Designing a minibinder against TsaE

The target is the tRNA threonylcarbamoyladenosine biosynthesis protein TsaE from an Acidobacteriota bacterium.

Target sequence: MRDHGKAGPVVREYVSRSPEDTLRIGAGIARNLELPGVVLLRGGLGMGKTTLTRGIARELGVRDPDEVSSPSYTLVHIYEGRCSVYHVDLYRLEGARDIYSIGIGDFIGCDGVTVVEWSERLSGGFPGAVEVDIEDRGGDARLLRVRVPRSGKRRRRGRRGADEIG

Starting binder sequence: SIKMVIEVPEFKKMTKKEFEKLMKEYAEKGAKVILIAKDGKRVEIPAKELLKDFREGKRVEKDGVSIPIILKQ

Folding the sequences together gives this model.
């Protein structure tokens, strides 16, 4: 269950079979984020990245989560919940760039959560980010691999609520 | 409230129809747009005002910054 050394990030896998599953997984990610938080999403068109973002935003208290939409020609949408949610979509970004070099670094990571769609387009990493890969599993099924960096804190856990599950 | 951030050069990727549709949607939501000019200067303007400036053929003028709205053909 947990990582005790110099090992890499904690990795969890989830299977989603519906948009509702994806929303719930997003909510789970949000509940376990340290603030300020960054979530980097990778996955092809139609794999559910925006649905996952909606789940994150809803858990963070964004009042109208159906207004969460991919920021097409705009680079960033900013929603307000109990913290700011910065929704970044790099789909139209030409060439690889790091997120700070595109002129919006002042908005990212301040006192909220930044969710980056198409993050594979960044030229560098973002240390401390939660990384999510979404893979097609046929039909409506998607595999979500969530990589939480080792930062000294764990996902929310009962003392051994995780142990109760076994 | 909702804010959108767009780099000014990205406007040249939009047709007039696309720009108007997007700005109408933002204006209906009461959104503000943060424009980032090529030189890094920033202007925050309600989407409703941005759309009005565009329709009147005006540059966006605010806080000593002047930004043209240049669209795709």
């Amino acid at each position: 269950m947990r990582d005790h050394g110099k090992a890499g990030p904690v990795v969890r896998e989830y299977v989603s079979r519906s948009p509702e599953d994806t929303l719930r997984i997003g909510a789970g990610i949000a509940r376990n984020l340290e603030l300020p938080g960054v979530v980097l999403l990778r996955g092809g068109l139609g794999m559910g990245k925006t649905t996952l973002t909606r789940g994150i935003a809803r858990e963070l208290g964004v009042r109208d989560p159906d207004e969460v939409s991919s920021p097409s020609y705009t680079l960033v949408h900013i929603y307000e919940g109990r913290c700011s949610v910065y929704h970044v979509d790099l789909y139209r970004l030409e060439g690889a760039r790091d997120i700070y070099s595109i002129g919006i670094g002042d908005f990212i990571g301040c006192d909220g959560v930044t969710v980056v769609e198409w993050s594979e387009r960044l030229s560098g990493g973002f240390p401390g980010a939660v990384e999510v890969d979404i893979e097609d599993r046929g039909g409506d099924a998607r595999l979500l691999r969530v990589r939480v960096p080792r930062s000294g804190k764990r996902r929310r856990r009962g003392r051994r609520g995780a142990d109760e599950i076994g | 409230s909702i804010k959108m951030v767009i780099e000014v050069p990205e406007f040249k990727k939009m047709t007039k129809k696309e720009f108007e549709k997007l700005m109408k949607e933002y204006a209906e939501k009461g959104a503000k747009v943060i424009l980032i000019a090529k030189d890094g200067k920033r202007v925050e303007i309600p989407a409703k005002e941005l759309l009005k400036d565009f329709r009147e053929g005006k540059r966006v003028e605010k806080d000593g910054v002047s930004i043209p709205i240049i669209l795709k053909q």

Every structure and every effect on binding described here is a computed prediction, not a measurement.

1. The first variant puts leucine in place of Lys3, on the binder's first strand, and predicted affinity decreases. Lys3 lies against target Ile78 and shares a backbone hydrogen bond with it. Leucine could in principle do both, but the variant cannot be placed reliably on the target, so the cause of the loss is unclear. The starting design remains the incumbent, the best design so far.

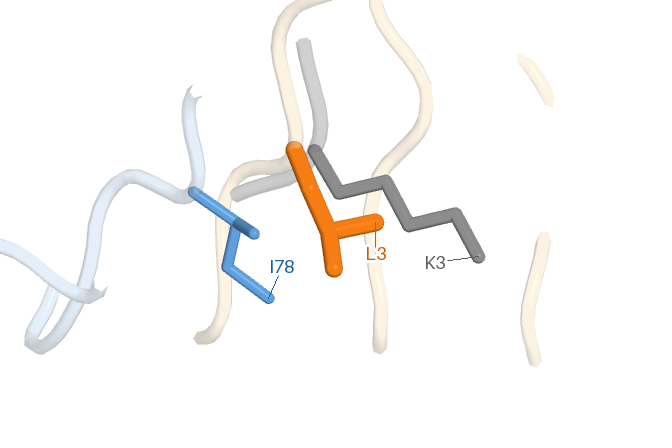
Leucine in place of Lys3 beside target Ile78, with the variant laid onto the earlier pose and the old side chain in gray, the new one in orange and the target in blue. Here and below, any dashes link polar atoms that lie close in one sampled model; a bond that most other predictions lack is treated as absent in the text.

2. With isoleucine in place of Leu22, in the binder's second helix, predicted affinity is essentially unchanged. Leucine only grazes target Tyr73 and Thr74. Isoleucine settles against Tyr73, and binder Tyr26 gains packing against target His77. These closer contacts bring no evident advantage, and Leu22 stays.

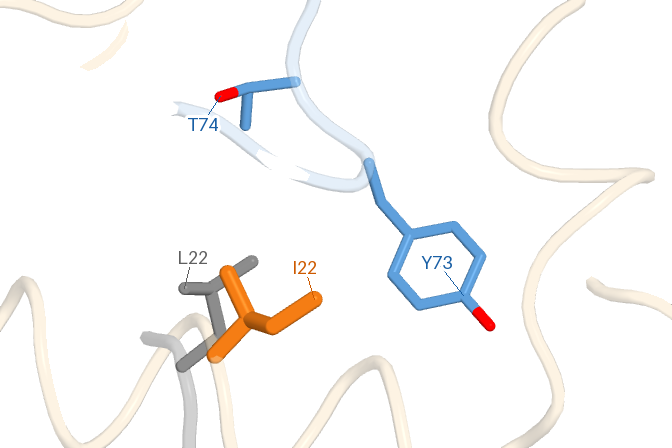
Isoleucine in place of Leu22, with target Tyr73 and Thr74.

3. Tryptophan in place of Arg42, on the binder's third strand, performs about as well as the incumbent in silico. Arginine rests on target Asp106 and forms a salt bridge with it. An uncharged indole cannot make that bridge, which suggests the charge pair is dispensable, although the variant's pose is too uncertain to show what tryptophan does instead. The edit is not kept.

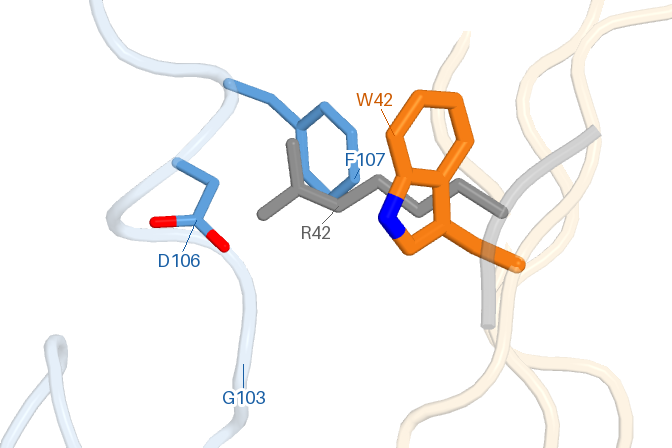
Tryptophan in place of Arg42, near target Gly103, Asp106 and Phe107.

4. Glutamine in place of Glu18, in the binder's second helix, leaves predicted affinity about level. The amide preserves glutamate's hydrogen bond to target Tyr73 but not its packing, and the salt bridge from binder Lys13 to target Glu94 disappears. The hydrogen bond to Tyr73 apparently needs no negative charge. The incumbent stands.

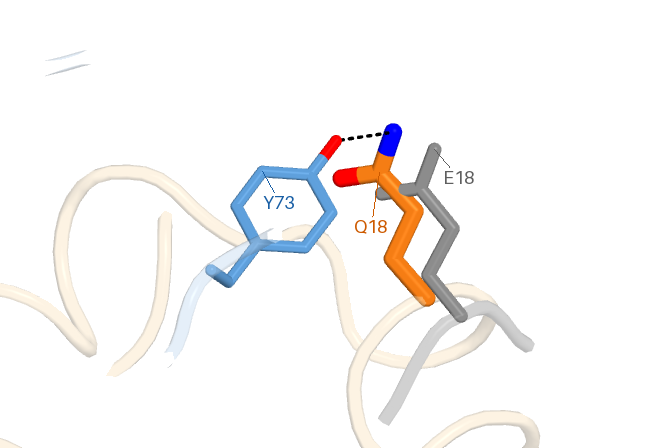
Glutamine in place of Glu18, beside target Tyr73.

5. This variant combines methionine in place of Lys13, in the binder's first helix, with tryptophan in place of Tyr26, in its second. It underperforms in silico. Methionine cannot reproduce lysine's salt bridge to target Glu94, and tryptophan is bulkier than the tyrosine that hydrogen-bonds to target Thr74 and His77, and lacks its hydroxyl. No dependable pose emerges, and either edit could be responsible. Both are dropped.

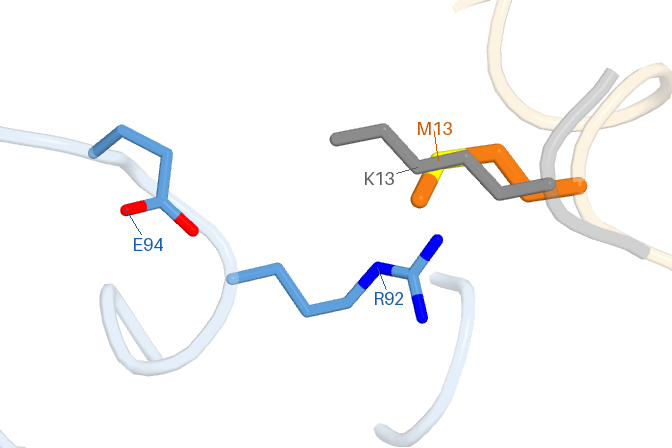
Methionine in place of Lys13, with target Arg92 and Glu94.

6. With leucine in place of Glu7, on the binder's first strand, predicted affinity increases. Glutamate makes only glancing contact with target Ile102, whereas leucine packs against target Thr74, and the binder shifts on the target. A plausible reading is that a nonpolar side chain can be buried here without the cost of stripping water from a carboxylate. This variant becomes the incumbent.

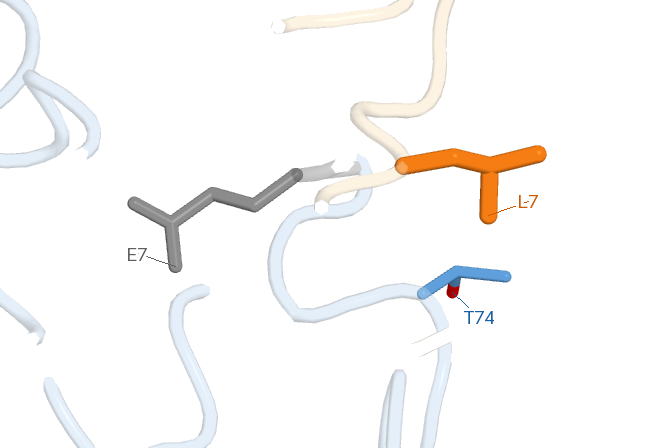
Leucine in place of Glu7 beside target Thr74, with the old binder laid onto the new pose.

7. Tyrosine in place of Val5, on the same binder strand, underperforms badly in silico. In the shifted pose, valine lies against target His77, having started out against target Val76 and Phe107. Its compact, branched side chain suits a strand, and a large phenol ring may not fit at this point in the interface. Without a trustworthy pose for the variant, crowding remains a guess. Val5 is retained.

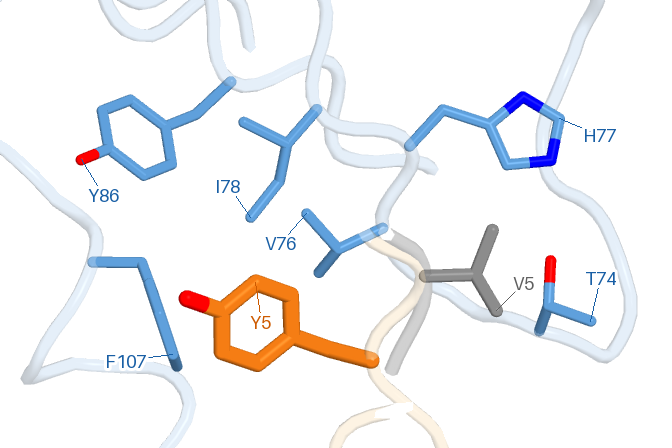
Tyrosine in place of Val5, laid onto the earlier pose, among target residues including Thr74, Val76, His77 and Phe107.

8. Next comes glycine in place of Val8, in the loop after the binder's first strand, and predicted affinity increases. Valine packs against target Leu75 and Ile102, while glycine merely brushes Leu75. Elsewhere, binder Arg42 gains contact with target Phe107. The local contacts do not explain the improvement, though glycine's flexible backbone may let the rest of the binder settle more comfortably. Gly8 is carried forward.

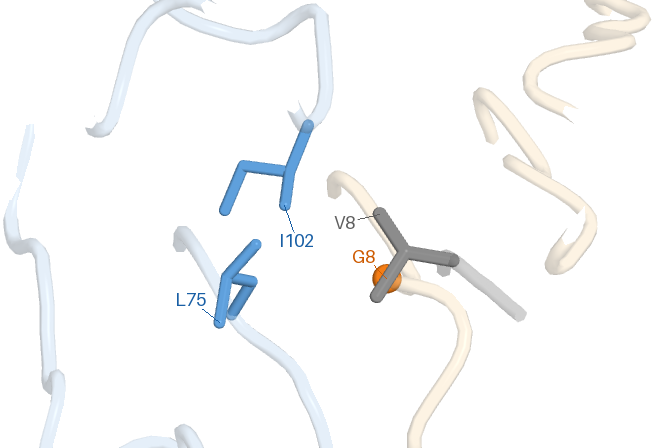
Glycine in place of Val8, with target Leu75 and Ile102.

9. Leucine in place of Ile2, near the start of the binder's first strand, outperforms the incumbent in silico. Both isomers lie against target His77 and Tyr79. Since the partners and the hydrophobic character stay the same, the difference probably lies in shape: leucine branches farther from the backbone and may meet the two rings more snugly. Leu2 joins Leu7 and Gly8 in the incumbent.

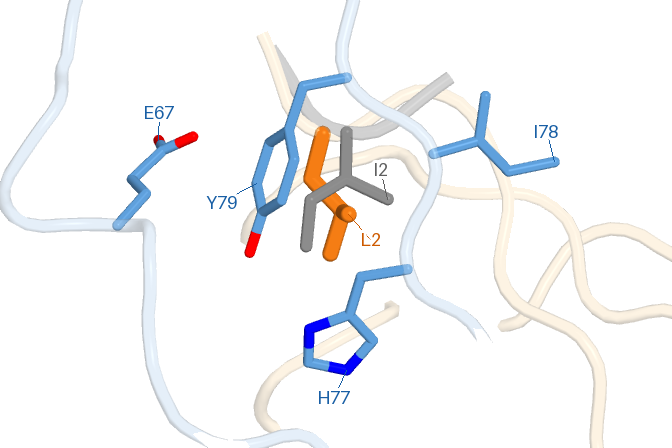
Leucine in place of Ile2, near target Glu67, His77, Ile78 and Tyr79.

10. With lysine in place of Arg42 in the binder, predicted affinity hardly moves. In the incumbent, arginine donates a hydrogen bond to the backbone of target Gly103. Lysine instead forms a salt bridge with target Asp106. One polar contact seems to compensate for the other, and Arg42 stays.

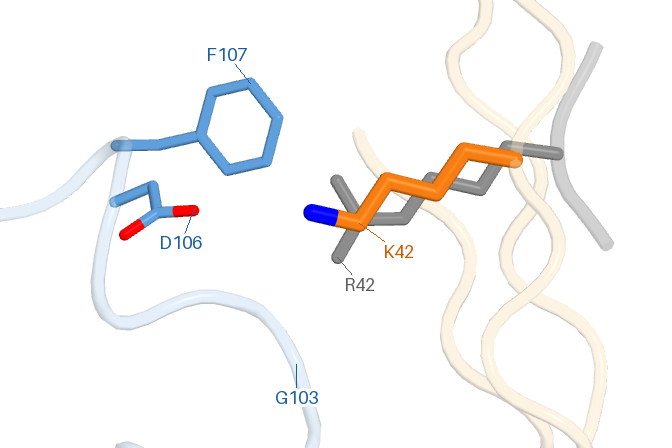
Lysine in place of Arg42, with target Gly103, Asp106 and Phe107.

11. Valine in place of Ile34, on the binder's second strand, roughly matches the incumbent in silico. Isoleucine reaches target Phe107, but valine, one carbon smaller, has no consistent partner. Meanwhile, binder Glu10 comes to rest on target Arg92. Either the lost contact contributes little or the new one offsets it. Ile34 is retained.

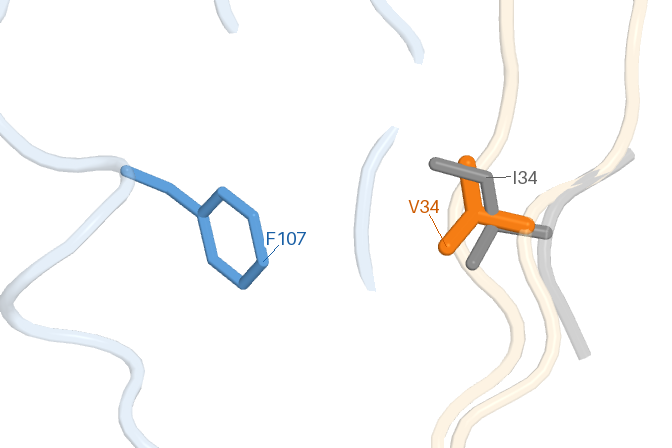
Valine in place of Ile34, beside target Phe107.

12. The binder now receives phenylalanine in place of Leu2 and asparagine in place of Arg42. Predicted affinity decreases sharply. Phenylalanine still contacts target His77 and Tyr79, while the short asparagine loses the hydrogen bond to target Gly103 and only skims target Phe107. The larger ring may fit poorly, or asparagine may lack the necessary reach, but the two effects cannot be separated. Neither edit is kept.

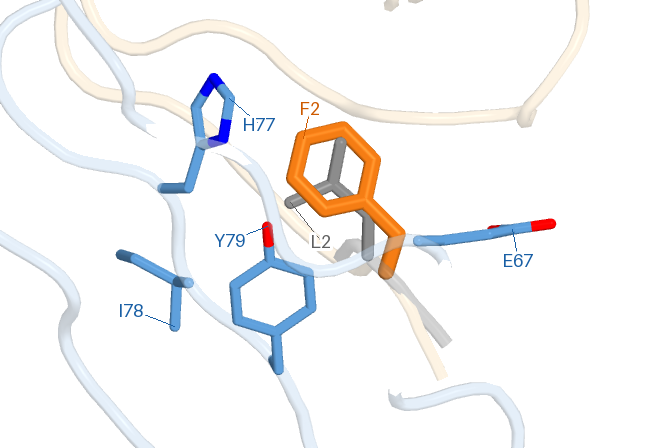
Phenylalanine in place of Leu2, near target Glu67, His77, Ile78 and Tyr79.

13. Histidine in place of Tyr26, in the binder's second helix, underperforms in silico. Tyrosine both hydrogen-bonds to and packs against target Thr74 and His77, whereas histidine scarcely reaches Thr74. Binder Lys3 also loses its salt bridge to target Glu80, and binder Arg42 its bond to target Gly103. The smaller ring is probably too short to span the gap that tyrosine and its hydroxyl fill. Tyr26 stays.

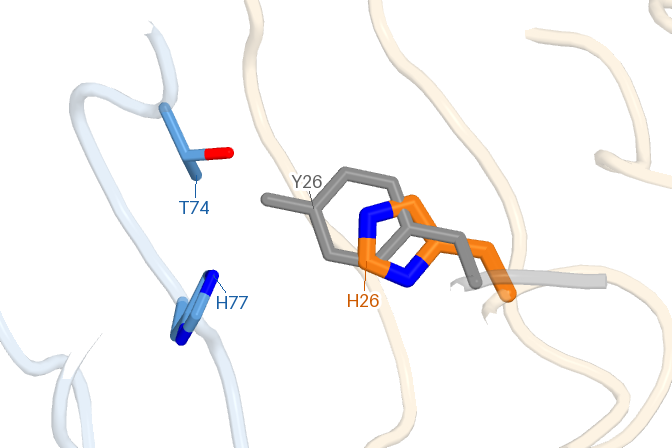
Histidine in place of Tyr26, with target Thr74 and His77.

14. This variant edits both ends of the binder, with arginine in place of Ser1 and proline in place of Lys72. Predicted affinity increases. Arginine keeps serine's backbone hydrogen bond to target Glu80, and loop position 72 has no lasting target contact before or after. Binder Lys13 gains packing against target Tyr73, while binder Lys3 loses its salt bridge to target Glu80. These changes offer no clear explanation, and neither edit can be credited alone. Both enter the incumbent.

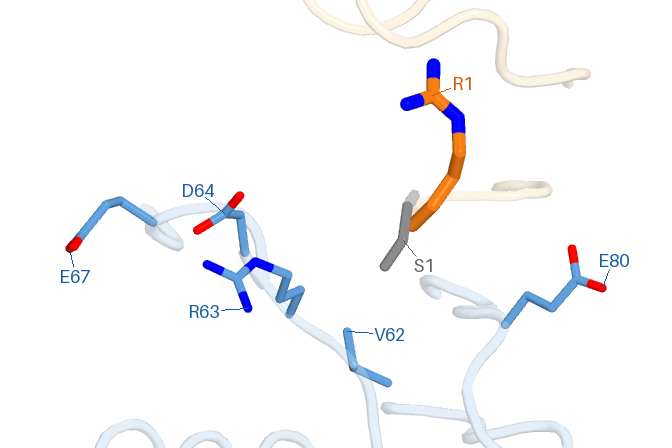
Arginine in place of Ser1, among target Val62, Arg63, Asp64, Glu67 and Glu80.

15. With glutamine in place of Leu7 in the binder, predicted affinity decreases steeply. Leucine's packing against target Thr74 gives way to contact with target Ile102, including a hydrogen bond to its backbone, and the pose shifts. New contacts appear, among them a salt bridge from binder Glu10 to target Arg97. However, binder Arg1 and Met4 lose their backbone bonds to target Glu80 and Ile78, and binder Val5 leaves target His77. As with the original glutamate, a polar side chain here seems to favor a poorer alignment of the strand. Leu7 is retained.

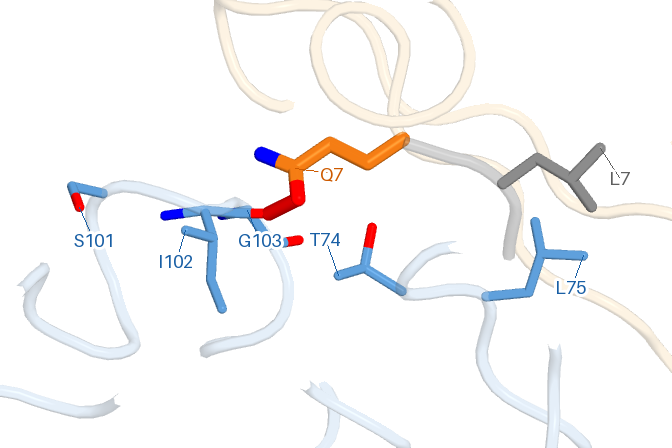
Glutamine in place of Leu7, with target Thr74, Leu75, Ser101, Ile102 and Gly103.

16. Lysine in place of Leu2 in the binder underperforms by a wide margin in silico. It gives up leucine's packing against target His77 and Tyr79 for a marginal contact with target Glu80. The backbone bonds from binder Arg1 and Lys3 to target Glu80 and Ile78 are lost, as is the contact between binder Ile6 and target Ile104. A new salt bridge from binder Lys3 to target Glu67 does not make up the difference. Leucine appears to hold down this end of the strand, and it stays.

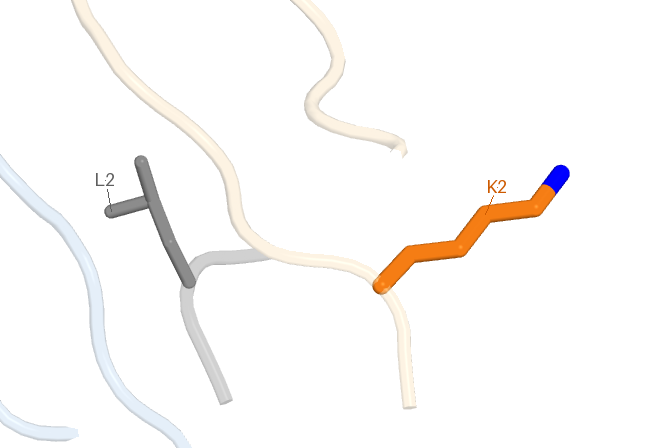
Lysine in place of Leu2, with the old binder laid onto the new pose and no target residue near enough to draw.

17. Two edits share the binder's first strand, isoleucine in place of Leu2 and arginine in place of Met4, and predicted affinity decreases. Isoleucine still meets target His77 and Tyr79, and arginine preserves both the backbone bond and the packing with target Ile78. Among the changes elsewhere, binder Arg1 moves its backbone bond from target Glu80 to Arg63, and binder Ile6 loses target Ile104. Variant 9 suggests that the return to isoleucine could account for the decrease, so the effect of Arg4 is unresolved. The incumbent is unchanged.

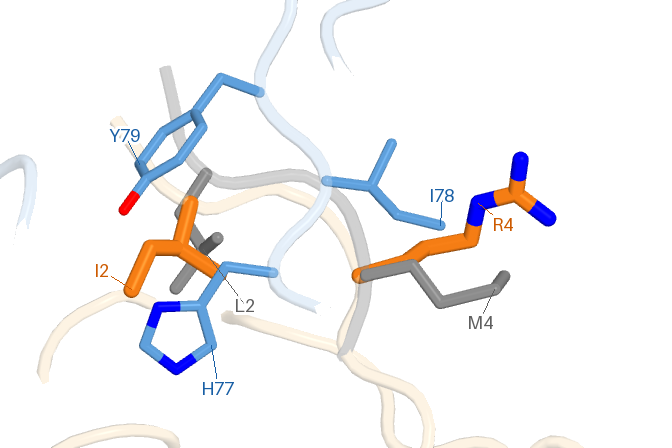
Arginine in place of Met4 and isoleucine in place of Leu2, along target His77, Ile78 and Tyr79.

18. A binder with lysine in place of Arg42 and tyrosine in place of Leu71 underperforms in silico. Arginine's hydrogen bond to target Gly103 is lost, and this time lysine finds no stable partner. Neither residue at loop position 71 holds a target contact, yet binder Ile6 and Ile34 lose their packing against target Ile104 and Phe107, respectively. Lysine alone is neutral in variant 10, which hints at Tyr71 or the combination, though that comparison uses an earlier incumbent. Both edits are discarded.

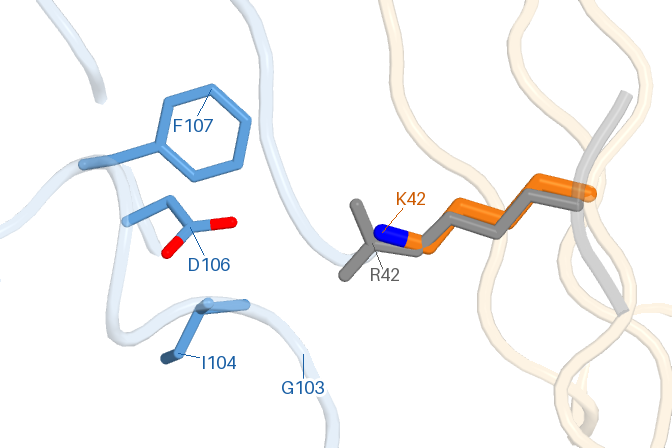
Lysine in place of Arg42, near target Gly103, Ile104, Asp106 and Phe107.

19. With serine in place of Ile6, on the binder's first strand, and valine in place of Lys29, in its second helix, predicted affinity decreases greatly. Isoleucine forms backbone hydrogen bonds with target Leu75 and Val76 and sits in a hydrophobic patch of target Val76, Ile104 and Phe107. Small, polar serine keeps only the bond and packing with Val76. Position 29 has no persistent target contact in either form, so the vacated patch is the likelier cause, although the edits are not tested separately. Neither is kept.

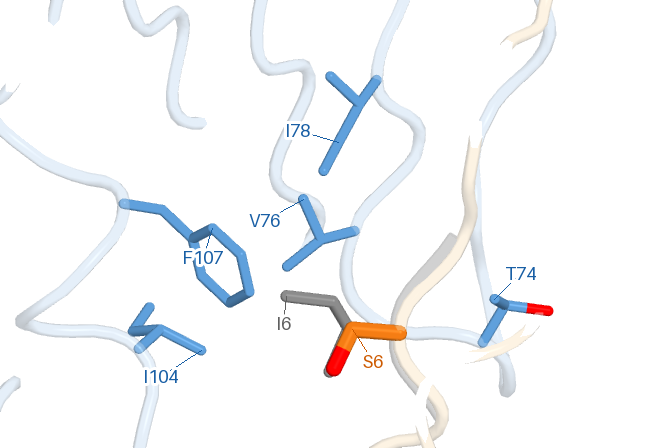
Serine in place of Ile6, among target Thr74, Val76, Ile78, Ile104 and Phe107.

The best design overall is variant 14, which differs from the starting binder by Arg1, Leu2, Leu7, Gly8 and Pro72. It far outperforms the start in silico, and its interface is predicted with confidence.

Final binder sequence: RLKMVILGPEFKKMTKKEFEKLMKEYAEKGAKVILIAKDGKRVEIPAKELLKDFREGKRVEKDGVSIPIILPQ

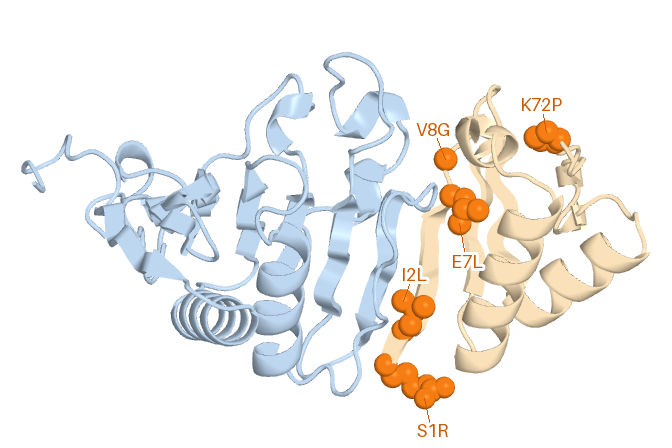
The final complex, with the target in pale blue, the binder in pale orange and the side chains that differ from the start as orange spheres.

For this target, the predictions favor a binder strand paired with the target strand running from Leu75 to Glu80, through backbone hydrogen bonds at binder positions 1, 3, 4 and 6. Nonpolar side chains of moderate size line this pairing: Leu2 against target His77 and Tyr79, Met4 against target Ile78, Val5 against target His77, Ile6 against target Val76, Ile104 and Phe107, and Leu7 against target Thr74. Single edits give the clearest support to leucine at positions 2 and 7, valine over tyrosine at 5, and glycine over valine at 8. Binder Arg1 and Pro72 are supported only as a pair.

Beyond the strand, the predictions favor tyrosine at binder position 26, where it can hydrogen-bond to target Thr74 and His77. Binder Lys13 and Met14 lie against target Tyr73, while binder Ile34, Ile36 and Arg42 meet the target around Gly103 and Phe107. These flanks seem more tolerant, since single edits at binder positions 18, 22, 34 and 42 make little difference.

The predictions disfavor lysine at binder position 2, a bulky ring at 5, glutamate or glutamine at 7, histidine at 26 and, less certainly, a small polar residue at 6. Where a variant gains a salt bridge but loses part of the strand pairing, predicted affinity falls sharply, so the paired backbone and its nonpolar packing are the features to preserve first.